Q: A tyrosine at the end of a proline-rich loop marks the site on this target, an SRPBCC domain-containing protein from Flavobacterium. What does a binder need there?

The target sequence is: MNHLPIKIDKDYTNRQISIISEFNAPKDKIWNAFTNPEITDKWWAPKPYQAITKKANFKDGGQWLYYMLSPEGEKHWCFAEFKNIRPMESYEASDAFCDENGKVNTDFPRMNWTNSFHEENGITKVTNEIIFSQEEDMKQILEMGFEEGYSAGLNQLNDLLNQ

The starting design, an 83-residue minibinder, is: GVEEATARMLRDLNEILERAKGFPDAYARVQKFKDAIQEKASSGAFDRLAEKNPKKWRAIAEFQMFVYAAFKQEAEKAEEAAQ

In silico complex, binder last:
Amino acid sequence: MNHLPIKIDKDYTNRQISIISEFNAPKDKIWNAFTNPEITDKWWAPKPYQAITKKANFKDGGQWLYYMLSPEGEKHWCFAEFKNIRPMESYEASDAFCDENGKVNTDFPRMNWTNSFHEENGITKVTNEIIFSQEEDMKQILEMGFEEGYSAGLNQLNDLLNQ
Amino acid sequence: GVEEATARMLRDLNEILERAKGFPDAYARVQKFKDAIQEKASSGAFDRLAEKNPKKWRAIAEFQMFVYAAFKQEAEKAEEAAQ
């Protein structure tokens, strides 16, 4: 079984979560897995949940609108808005829980991601830096199990890459 | 309701703990999460949230089920690696 190294650092003072994962795969393959919904839908949600994209436009100011479908048929809508895309290097995303039309649910925190991709010797290091406006928002996301959920998704991506 | 959703959360977490009992690191993570859920339930925090903002309570409770699926996968992978 192929192991995926994941390191997570939580900095409450700076309201930041930093995640470093190292994939034994080329950078273009990892970049595509994060930016192409045909692939992202396959790993983003821990099974038996499934991510299902409604619309996606990966460009500055573009959106990814999707839901996580429970095995009972419940839809949990989310979106991400992209900016500062540097192809194959990095991009920023501001995500939110929302309704099916992308209207932000202000009862939940926004997460501001910077995702960076670096390849060396056939290993792609992905750095996800997530910044919150308030420390309480960071605490809420962690209490909801974000660390566990995202790690499960990354492990599913790793499994997908080794098929 | 809150009582029913909480009972489901704890039941699912207990099932995951049984699967993880031979794997100390996984067990500790799930136990810590269960303790936090239990504390919020026993202190009335979930009841107060459900009363004050029922849409937010429902969304959090449903999202927790998603996280429990992630914990279950972790325990299954630990079992498979030990075999």
């Amino acid at each position: 079984m192929n192991h995926l190294p994941i390191k997570i650092d939580k900095d409450y003072t700076n309201r930041q979560i930093s995640i470093i994962s190292e994939f034994n795969a080329p950078k273009d393959k990892i970049w595509n897995a994060f930016t192409n919904p045909e692939i992202t839908d396959k790993w983003w949600a821990p099974k038996p949940y499934q991510a299902i994209t409604k619309k996606a436009n990966f460009k500055d100011g573009g959106q990814w609108l999707y839901y996580m479908l429970s095995p009972e048929g419940e839809k949990h809508w989310c979106f991400a808005e992209f900016k500062n895309i540097r192809p194959m290097e990095s991009y920023e995303a501001s995500d939110a829980f929302c309704d099916e039309n992308g209207k932000v649910n202000t009862d939940f925190p926004r997460m501001n991601w910077t995702n960076s991709f670096h390849e060396e010797n056939g290993i792609t290091k992905v750095t996800n830096e997530i910044i919150f406006s308030q420390e309480e928002d960071m605490k809420q996301i962690l209490e909801m199990g974000f660390e566990e959920g995202y790690s499960a998704g990354l492990n599913q991506l790793n499994d997908l890459l080794n098929q | 309701g809150v009582e029913e959703a909480t009972a489901r959360m704890l039941r699912d977490l207990n099932e995951i703990l049984e699967r993880a009992k031979g794997f100390p690191d996984a067990y500790a993570r799930v136990q810590k999460f269960k303790d936090a859920i239990q504390e919020k339930a026993s202190s009335g925090a979930f009841d107060r949230l459900a009363e004050k903002n029922p849409k937010k309570w429902r969304a959090i409770a449903e999202f927790q089920m998603f996280v429990y699926a992630a914990f279950k996968q972790e325990a299954e992978k630990a079992e498979e690696a030990a075999q």

A: Comparing each mutant with its parent, the best design so far, gives some idea. All structures and outcomes here are computed, and only experiments could confirm them.

Q: What does F33P do in the binder's second helix?

A: The starting design has no reliable placement on the target, so the partners of its Phe33 are unknown. The mutant underperforms in silico. It has no clear placement either, and proline probably disturbs the helix by removing a backbone hydrogen bond.

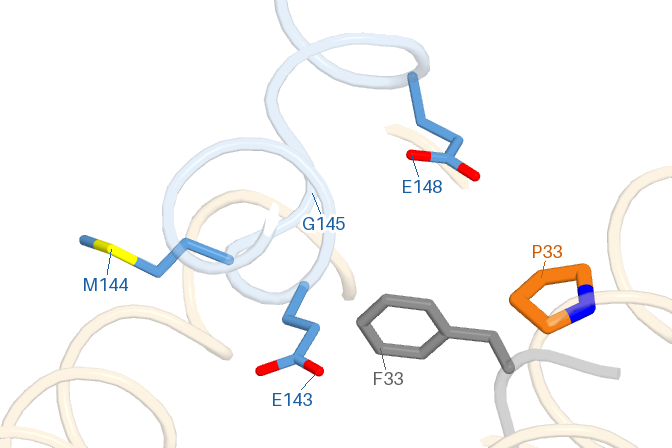
F33P is shown with the old side chain in gray, the new one in orange, and target Glu143, Met144, Gly145 and Glu148 in blue. These views use one predicted model apiece and draw its polar contacts as dashes; a bond that most other predictions lack is treated as absent in the text.

Q: What about F71H with E80Y, both in the fourth helix?

A: Contacts cannot be assigned to the binder's Phe71 or Glu80. Predicted affinity is lower for the pair. The binding mode stays uncertain, and this comparison cannot separate the two replacements.

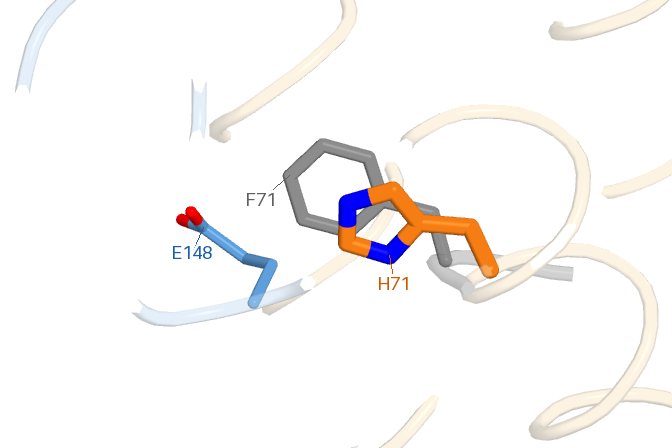
F71H is shown with target Glu148.

Q: And K40R in the second helix with F63E in the fourth?

A: Binder Lys40 and Phe63 have no known partners in the parent. This mutant comes out behind in the prediction, again without a dependable position. Trading an aromatic ring for a charge is the more drastic change, but either replacement could be responsible.

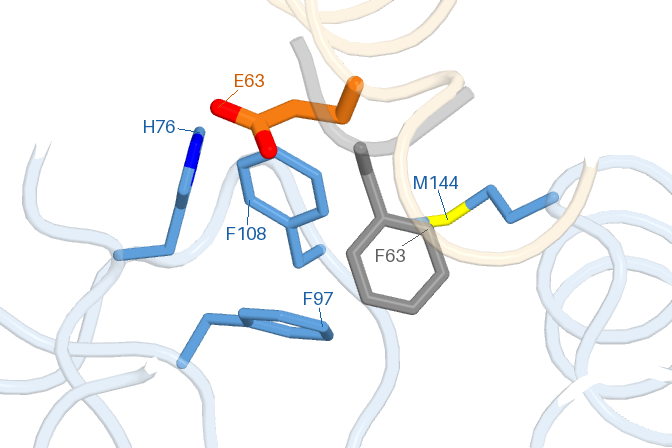
F63E is shown among target His76, Phe97, Phe108 and Met144.

Q: How does F71H fare alone?

A: What binder Phe71 touches is still unresolved. The prediction is about level with the parent, which stays. His71 cannot be placed either, but its apparent tolerance points to E80Y as the likelier burden in the earlier pair.

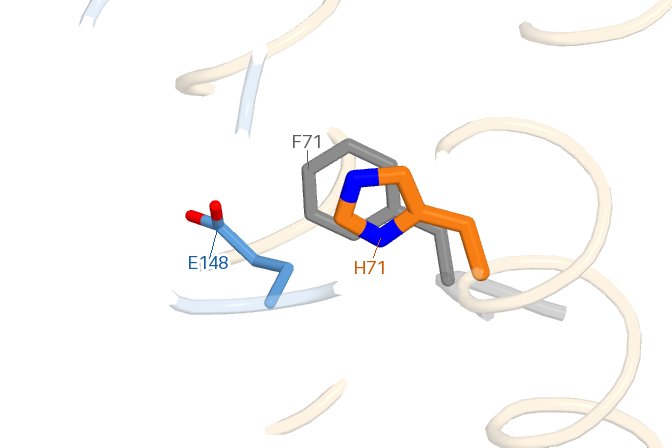
The single replacement F71H appears beside target Glu148.

Q: Back in the second helix, what happens with F33A?

A: Binder Phe33 has no trustworthy contacts to compare. With alanine, predicted affinity is lower and the complex remains ill-defined. Alanine suits helices, so its setback alongside proline's suggests that the large ring itself matters, perhaps to the binder's fold.

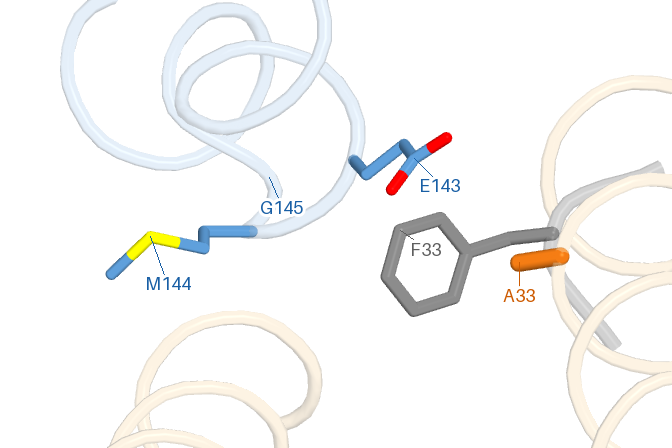
F33A is shown near target Glu143, Met144 and Gly145.

Q: What comes of E62N in the fourth helix?

A: The partners of binder Glu62 are uncertain. The mutant roughly ties with the parent in silico and is not kept. Removing this negative charge leaves the binding mode just as unclear.

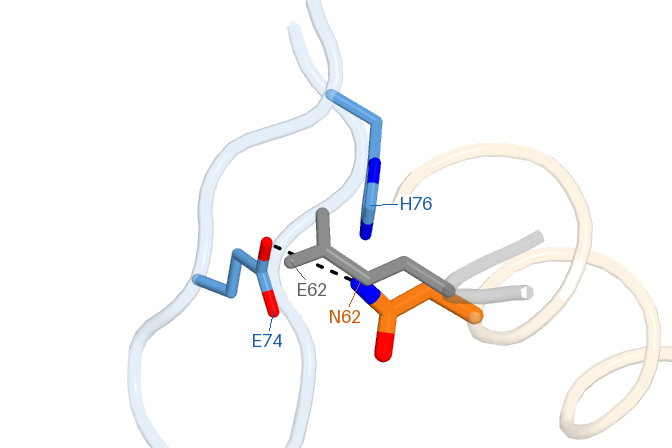
E62N is drawn with target Glu74 and His76.

Q: And F66D, one turn along?

A: Binder Phe66 cannot yet be located against the target. Aspartate comes out behind in the prediction. No contacts are available to explain this, though a short, charged side chain would be a poor substitute if the position needs hydrophobic packing.

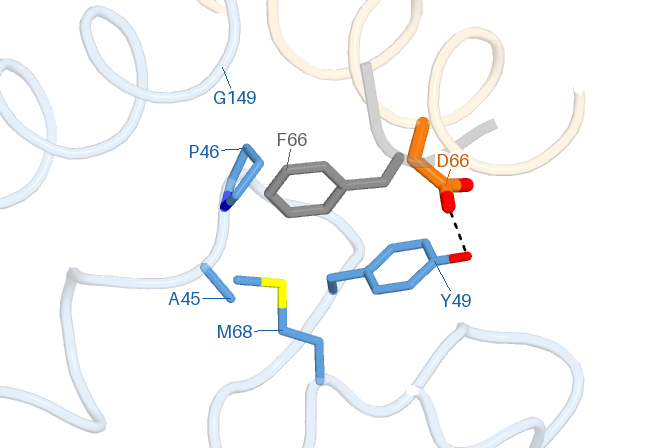
F66D is shown with target Ala45, Pro46, Tyr49 and Met68.

Q: What does A70E do on the same helix?

A: The surroundings of binder Ala70 are likewise undetermined. The mutant underperforms in silico and finds no convincing placement. Either the added bulk or the charge might be at fault.

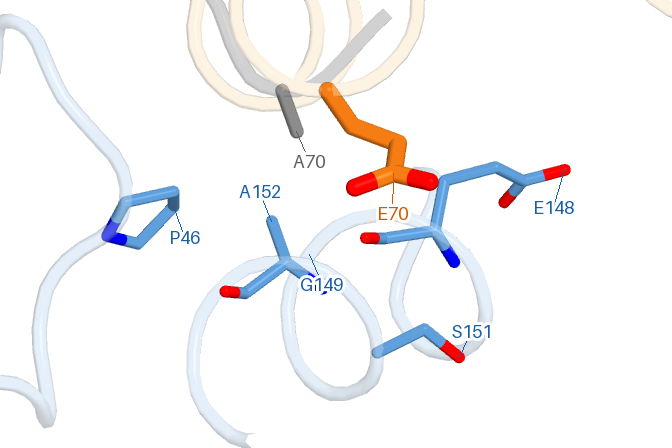
A70E appears among target Pro46, Glu148, Gly149 and Ala152.

Q: How about E80H, near that helix's end?

A: Binder Glu80 has no established partner. Predicted affinity is lower, with no dependable contacts to say why. Both mutants lacking this glutamate lose ground, so it may support the helix or a useful charge balance.

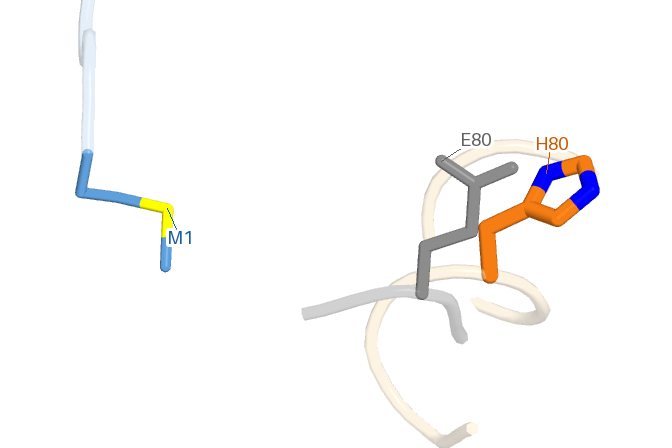
E80H is shown with target Met1.

Q: What happens with K77R, also in the fourth helix?

A: Binder Lys77 has no assignable contacts in the starting design. The mutant comes out far ahead in the prediction and becomes the parent. The binder now has a well-defined position, with its Arg77 resting against target Asn155 and forming a salt bridge to target Asp159. Since the charge is unchanged, arginine's longer reach and broad guanidinium group probably help it engage both residues at once.

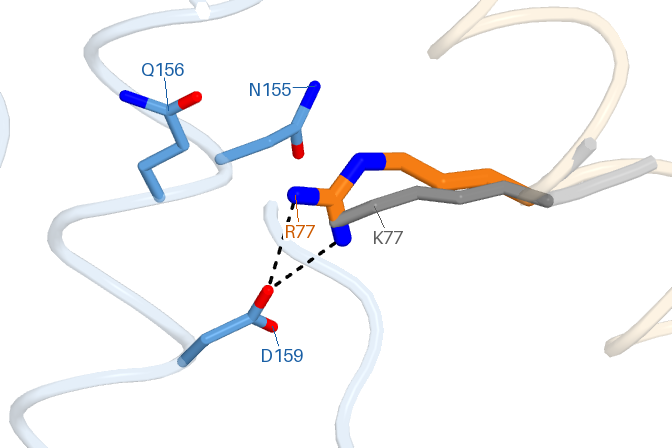
K77R is shown with target Asn155, Gln156 and Asp159.

Q: From that parent, what do A70R and F71V do together?

A: Binder Ala70 lies against target Pro46 and Glu148, and binder Phe71 also meets that glutamate. Predicted affinity is far lower, and the defined binding mode disappears. Crowding by arginine or loss of the ring's packing could each contribute.

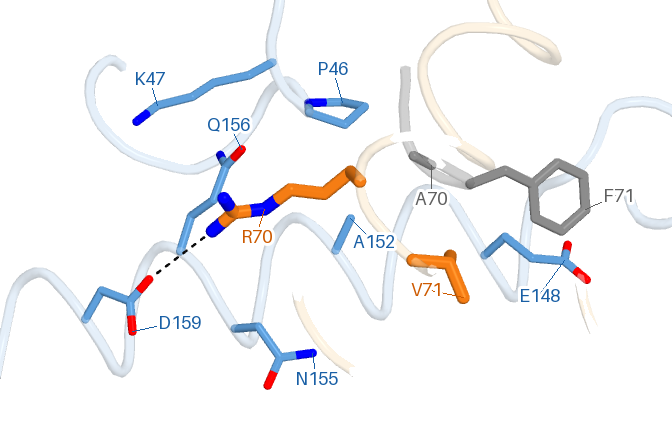
A70R and F71V are drawn with target residues including Pro46, Lys47, Glu148 and Ala152.

Q: What about F66M?

A: Binder Phe66 touches target Ala45, Pro46, Tyr49 and Met68. Methionine outperforms it in silico and is carried forward. Met66 keeps all those partners except Ala45. A flexible hydrophobic chain may fit this largely nonpolar patch more comfortably than a rigid ring, and the patch's character would also account for aspartate's poor showing.

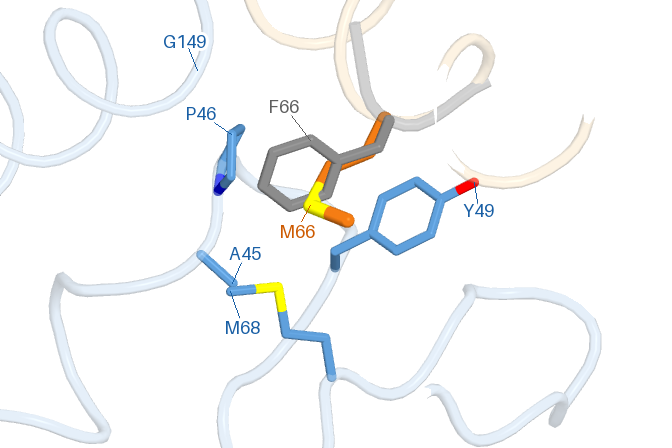
F66M is shown against target Ala45, Pro46, Tyr49 and Met68.

Q: And A26L in the second helix with A59I in the fourth?

A: Binder Ala26 makes no consistent contact with the target, while Ala59 touches target Phe108. The pair comes out ahead in the prediction, and both replacements join the parent. Leu26 still has no regular partner, but Ile59 reaches target Phe97 as well as Phe108. Elsewhere, binder Phe33 meets target Gly145, and binder Glu62 gains packing and a hydrogen bond with target Tyr49 while escaping the like charge of target Glu74. Isoleucine plausibly fills space beside the aromatic rings, although Leu26 could help within the binder.

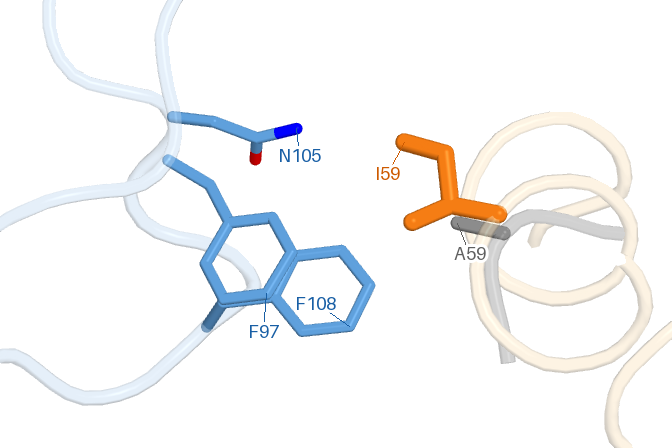
A59I is shown with target Phe97, Asn105 and Phe108.

Q: What follows from E62F combined with R77K?

A: Binder Glu62 hydrogen-bonds to target Tyr49, lies against that ring and His76, and sits near the target's negative Glu72. Binder Arg77 engages target Asn155 and Asp159. Predicted affinity is about unchanged, so the parent stays.

Phe62 spreads across target Tyr49, Met68, Leu69, Ser70, Glu74 and His76, while Lys77 keeps the salt bridge but loses Asn155. Binder Ile59, Phe63 and Gln64 gain contacts, and binder Gln73 leaves target Ala152. Broader packing by the ring may offset a cost from lysine, but the effects are not separated here.

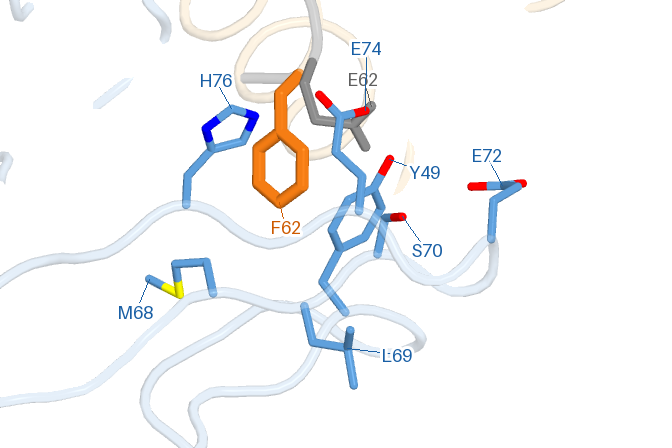
E62F appears among target Tyr49, Met68, Ser70, Glu74 and His76.

Q: How does F63L compare?

A: Binder Phe63 rests on target Phe97 and Met144. The mutant draws roughly level in the prediction and is not adopted. Leu63 keeps Phe97 and exchanges Met144 for target His76. Binder Glu62 shifts its hydrogen bond from target Tyr49 to His76 and approaches Glu74, while binder Phe33 loses target Gly145. This patch seems able to accommodate another sizeable hydrophobic residue.

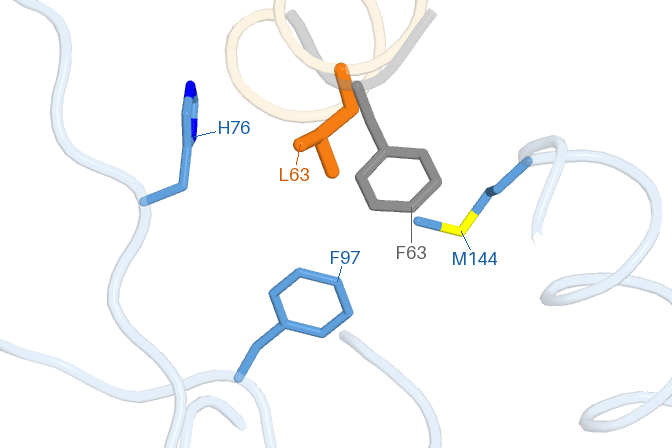
F63L is shown with target His76, Phe97 and Met144.

Q: What about V67I with R77L, both in the fourth helix?

A: Binder Val67 sits against target Gly145, and binder Arg77 holds target Asn155 and Asp159. The combination underperforms in silico. Ile67 still touches Gly145 and Leu77 still touches Asn155, but the salt bridge is gone. That loss is a likely cause, though extra bulk at binder position 67 may add to it.

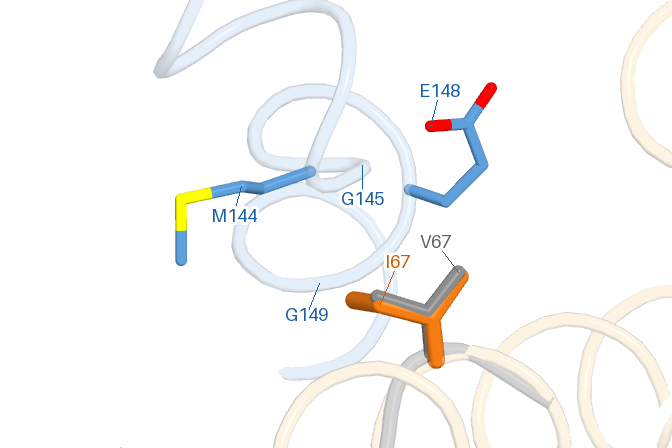
V67I is drawn beside target Met144, Gly145, Glu148 and Gly149.

Q: And V67A with its neighbour Y68I?

A: Binder Val67 touches target Gly145, whereas binder Tyr68 has no lasting target contact. Predicted affinity is higher, and this mutant becomes the parent. Ala67 retains Gly145, and Ile68 also lacks a steady partner. Binder Ile60 now meets target Met144, and binder Gln64 hydrogen-bonds to the backbone of target Glu143. Against that, binder Glu62 nears the like charge of target Glu74, and binder Gln73 loses target Ala152. A smaller side chain opposite the glycine may let the helix settle closer, but Y68I could share the credit.

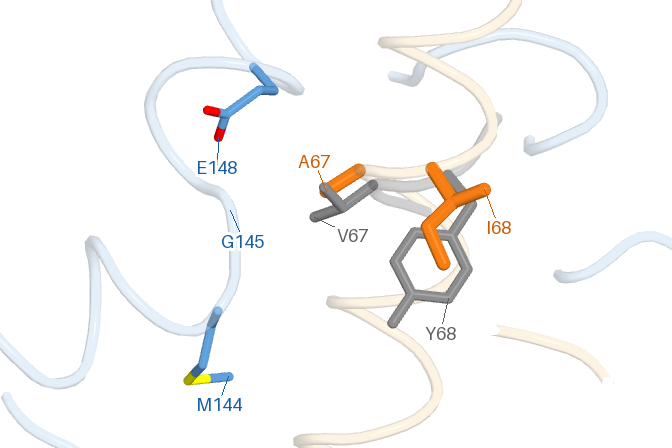
V67A and Y68I are shown with target Met144, Gly145 and Glu148.

Q: What does A70R do by itself?

A: Binder Ala70 nestles against target Pro46 and Glu148. The mutant comes out far behind in the prediction. Arg70 hydrogen-bonds to the backbone of target Lys47 and touches target Glu148 and Ala152, but loses Pro46. Binder Ile59 moves from target Phe97 to His76, binder Glu62 and Gln64 lose their packing against target His76 and Met144 respectively, and binder Ala36 meets target Glu143. The long side chain appears to push the helix out of its seat. Since glutamate also fares poorly here, size is a likelier problem than the sign of the charge.

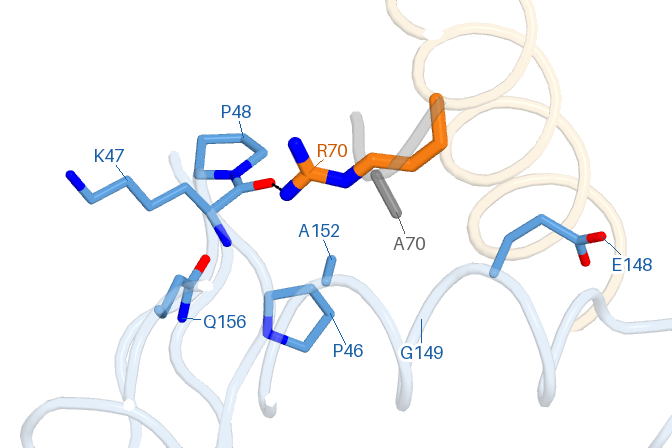
A70R is shown among target Pro46, Lys47, Glu148 and Ala152.

Q: Which design is best overall?

A: The one carrying A26L, A59I, F66M, V67A, Y68I and K77R. It far outperforms the starting design in silico, and its interface is predicted with confidence.

Its sequence is: GVEEATARMLRDLNEILERAKGFPDLYARVQKFKDAIQEKASSGAFDRLAEKNPKKWRIIAEFQMMAIAAFKQEAERAEEAAQ

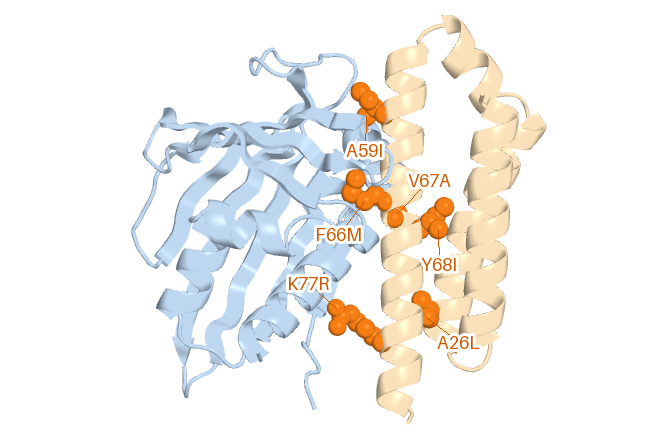
The whole final complex is shown with the target in pale blue, the binder in pale orange, and side chains that differ from the start as orange spheres.

Q: So what does this target want from a binder?

A: The predictions favor an interface carried mostly by the binder's fourth helix. The clearest preference is for arginine at position 77, pairing with target Asp159 while lying against Asn155. Methionine at binder position 66 is favored against target Pro46, Tyr49 and Met68. Each has the support of a single replacement.

Binder Ile59, Ile60 and Phe63 supply hydrophobic cover for the patch around target Phe97, Phe108 and Met144, with leucine tolerated at 63. Small residues are favored at binder position 70, against target Pro46 and Glu148, and probably at 67, opposite target Gly145, though the evidence for 59 and 67 comes from paired replacements.

Polar contacts border this core in the model. Binder Asn53 and Lys56 hydrogen-bond to target Asp107, binder Arg58 pairs with target Glu74, and binder Gln64 and Gln73 hydrogen-bond to the target's Glu143 backbone and Gln156 respectively. None of these is tested by replacement. Binder positions 62 and 71 appear to allow some variety.

On the binder, the predictions argue against long charged side chains at 70, aspartate at 66 and possibly glutamate at 63. They also favor keeping Phe33, Glu80 and the salt bridge from position 77.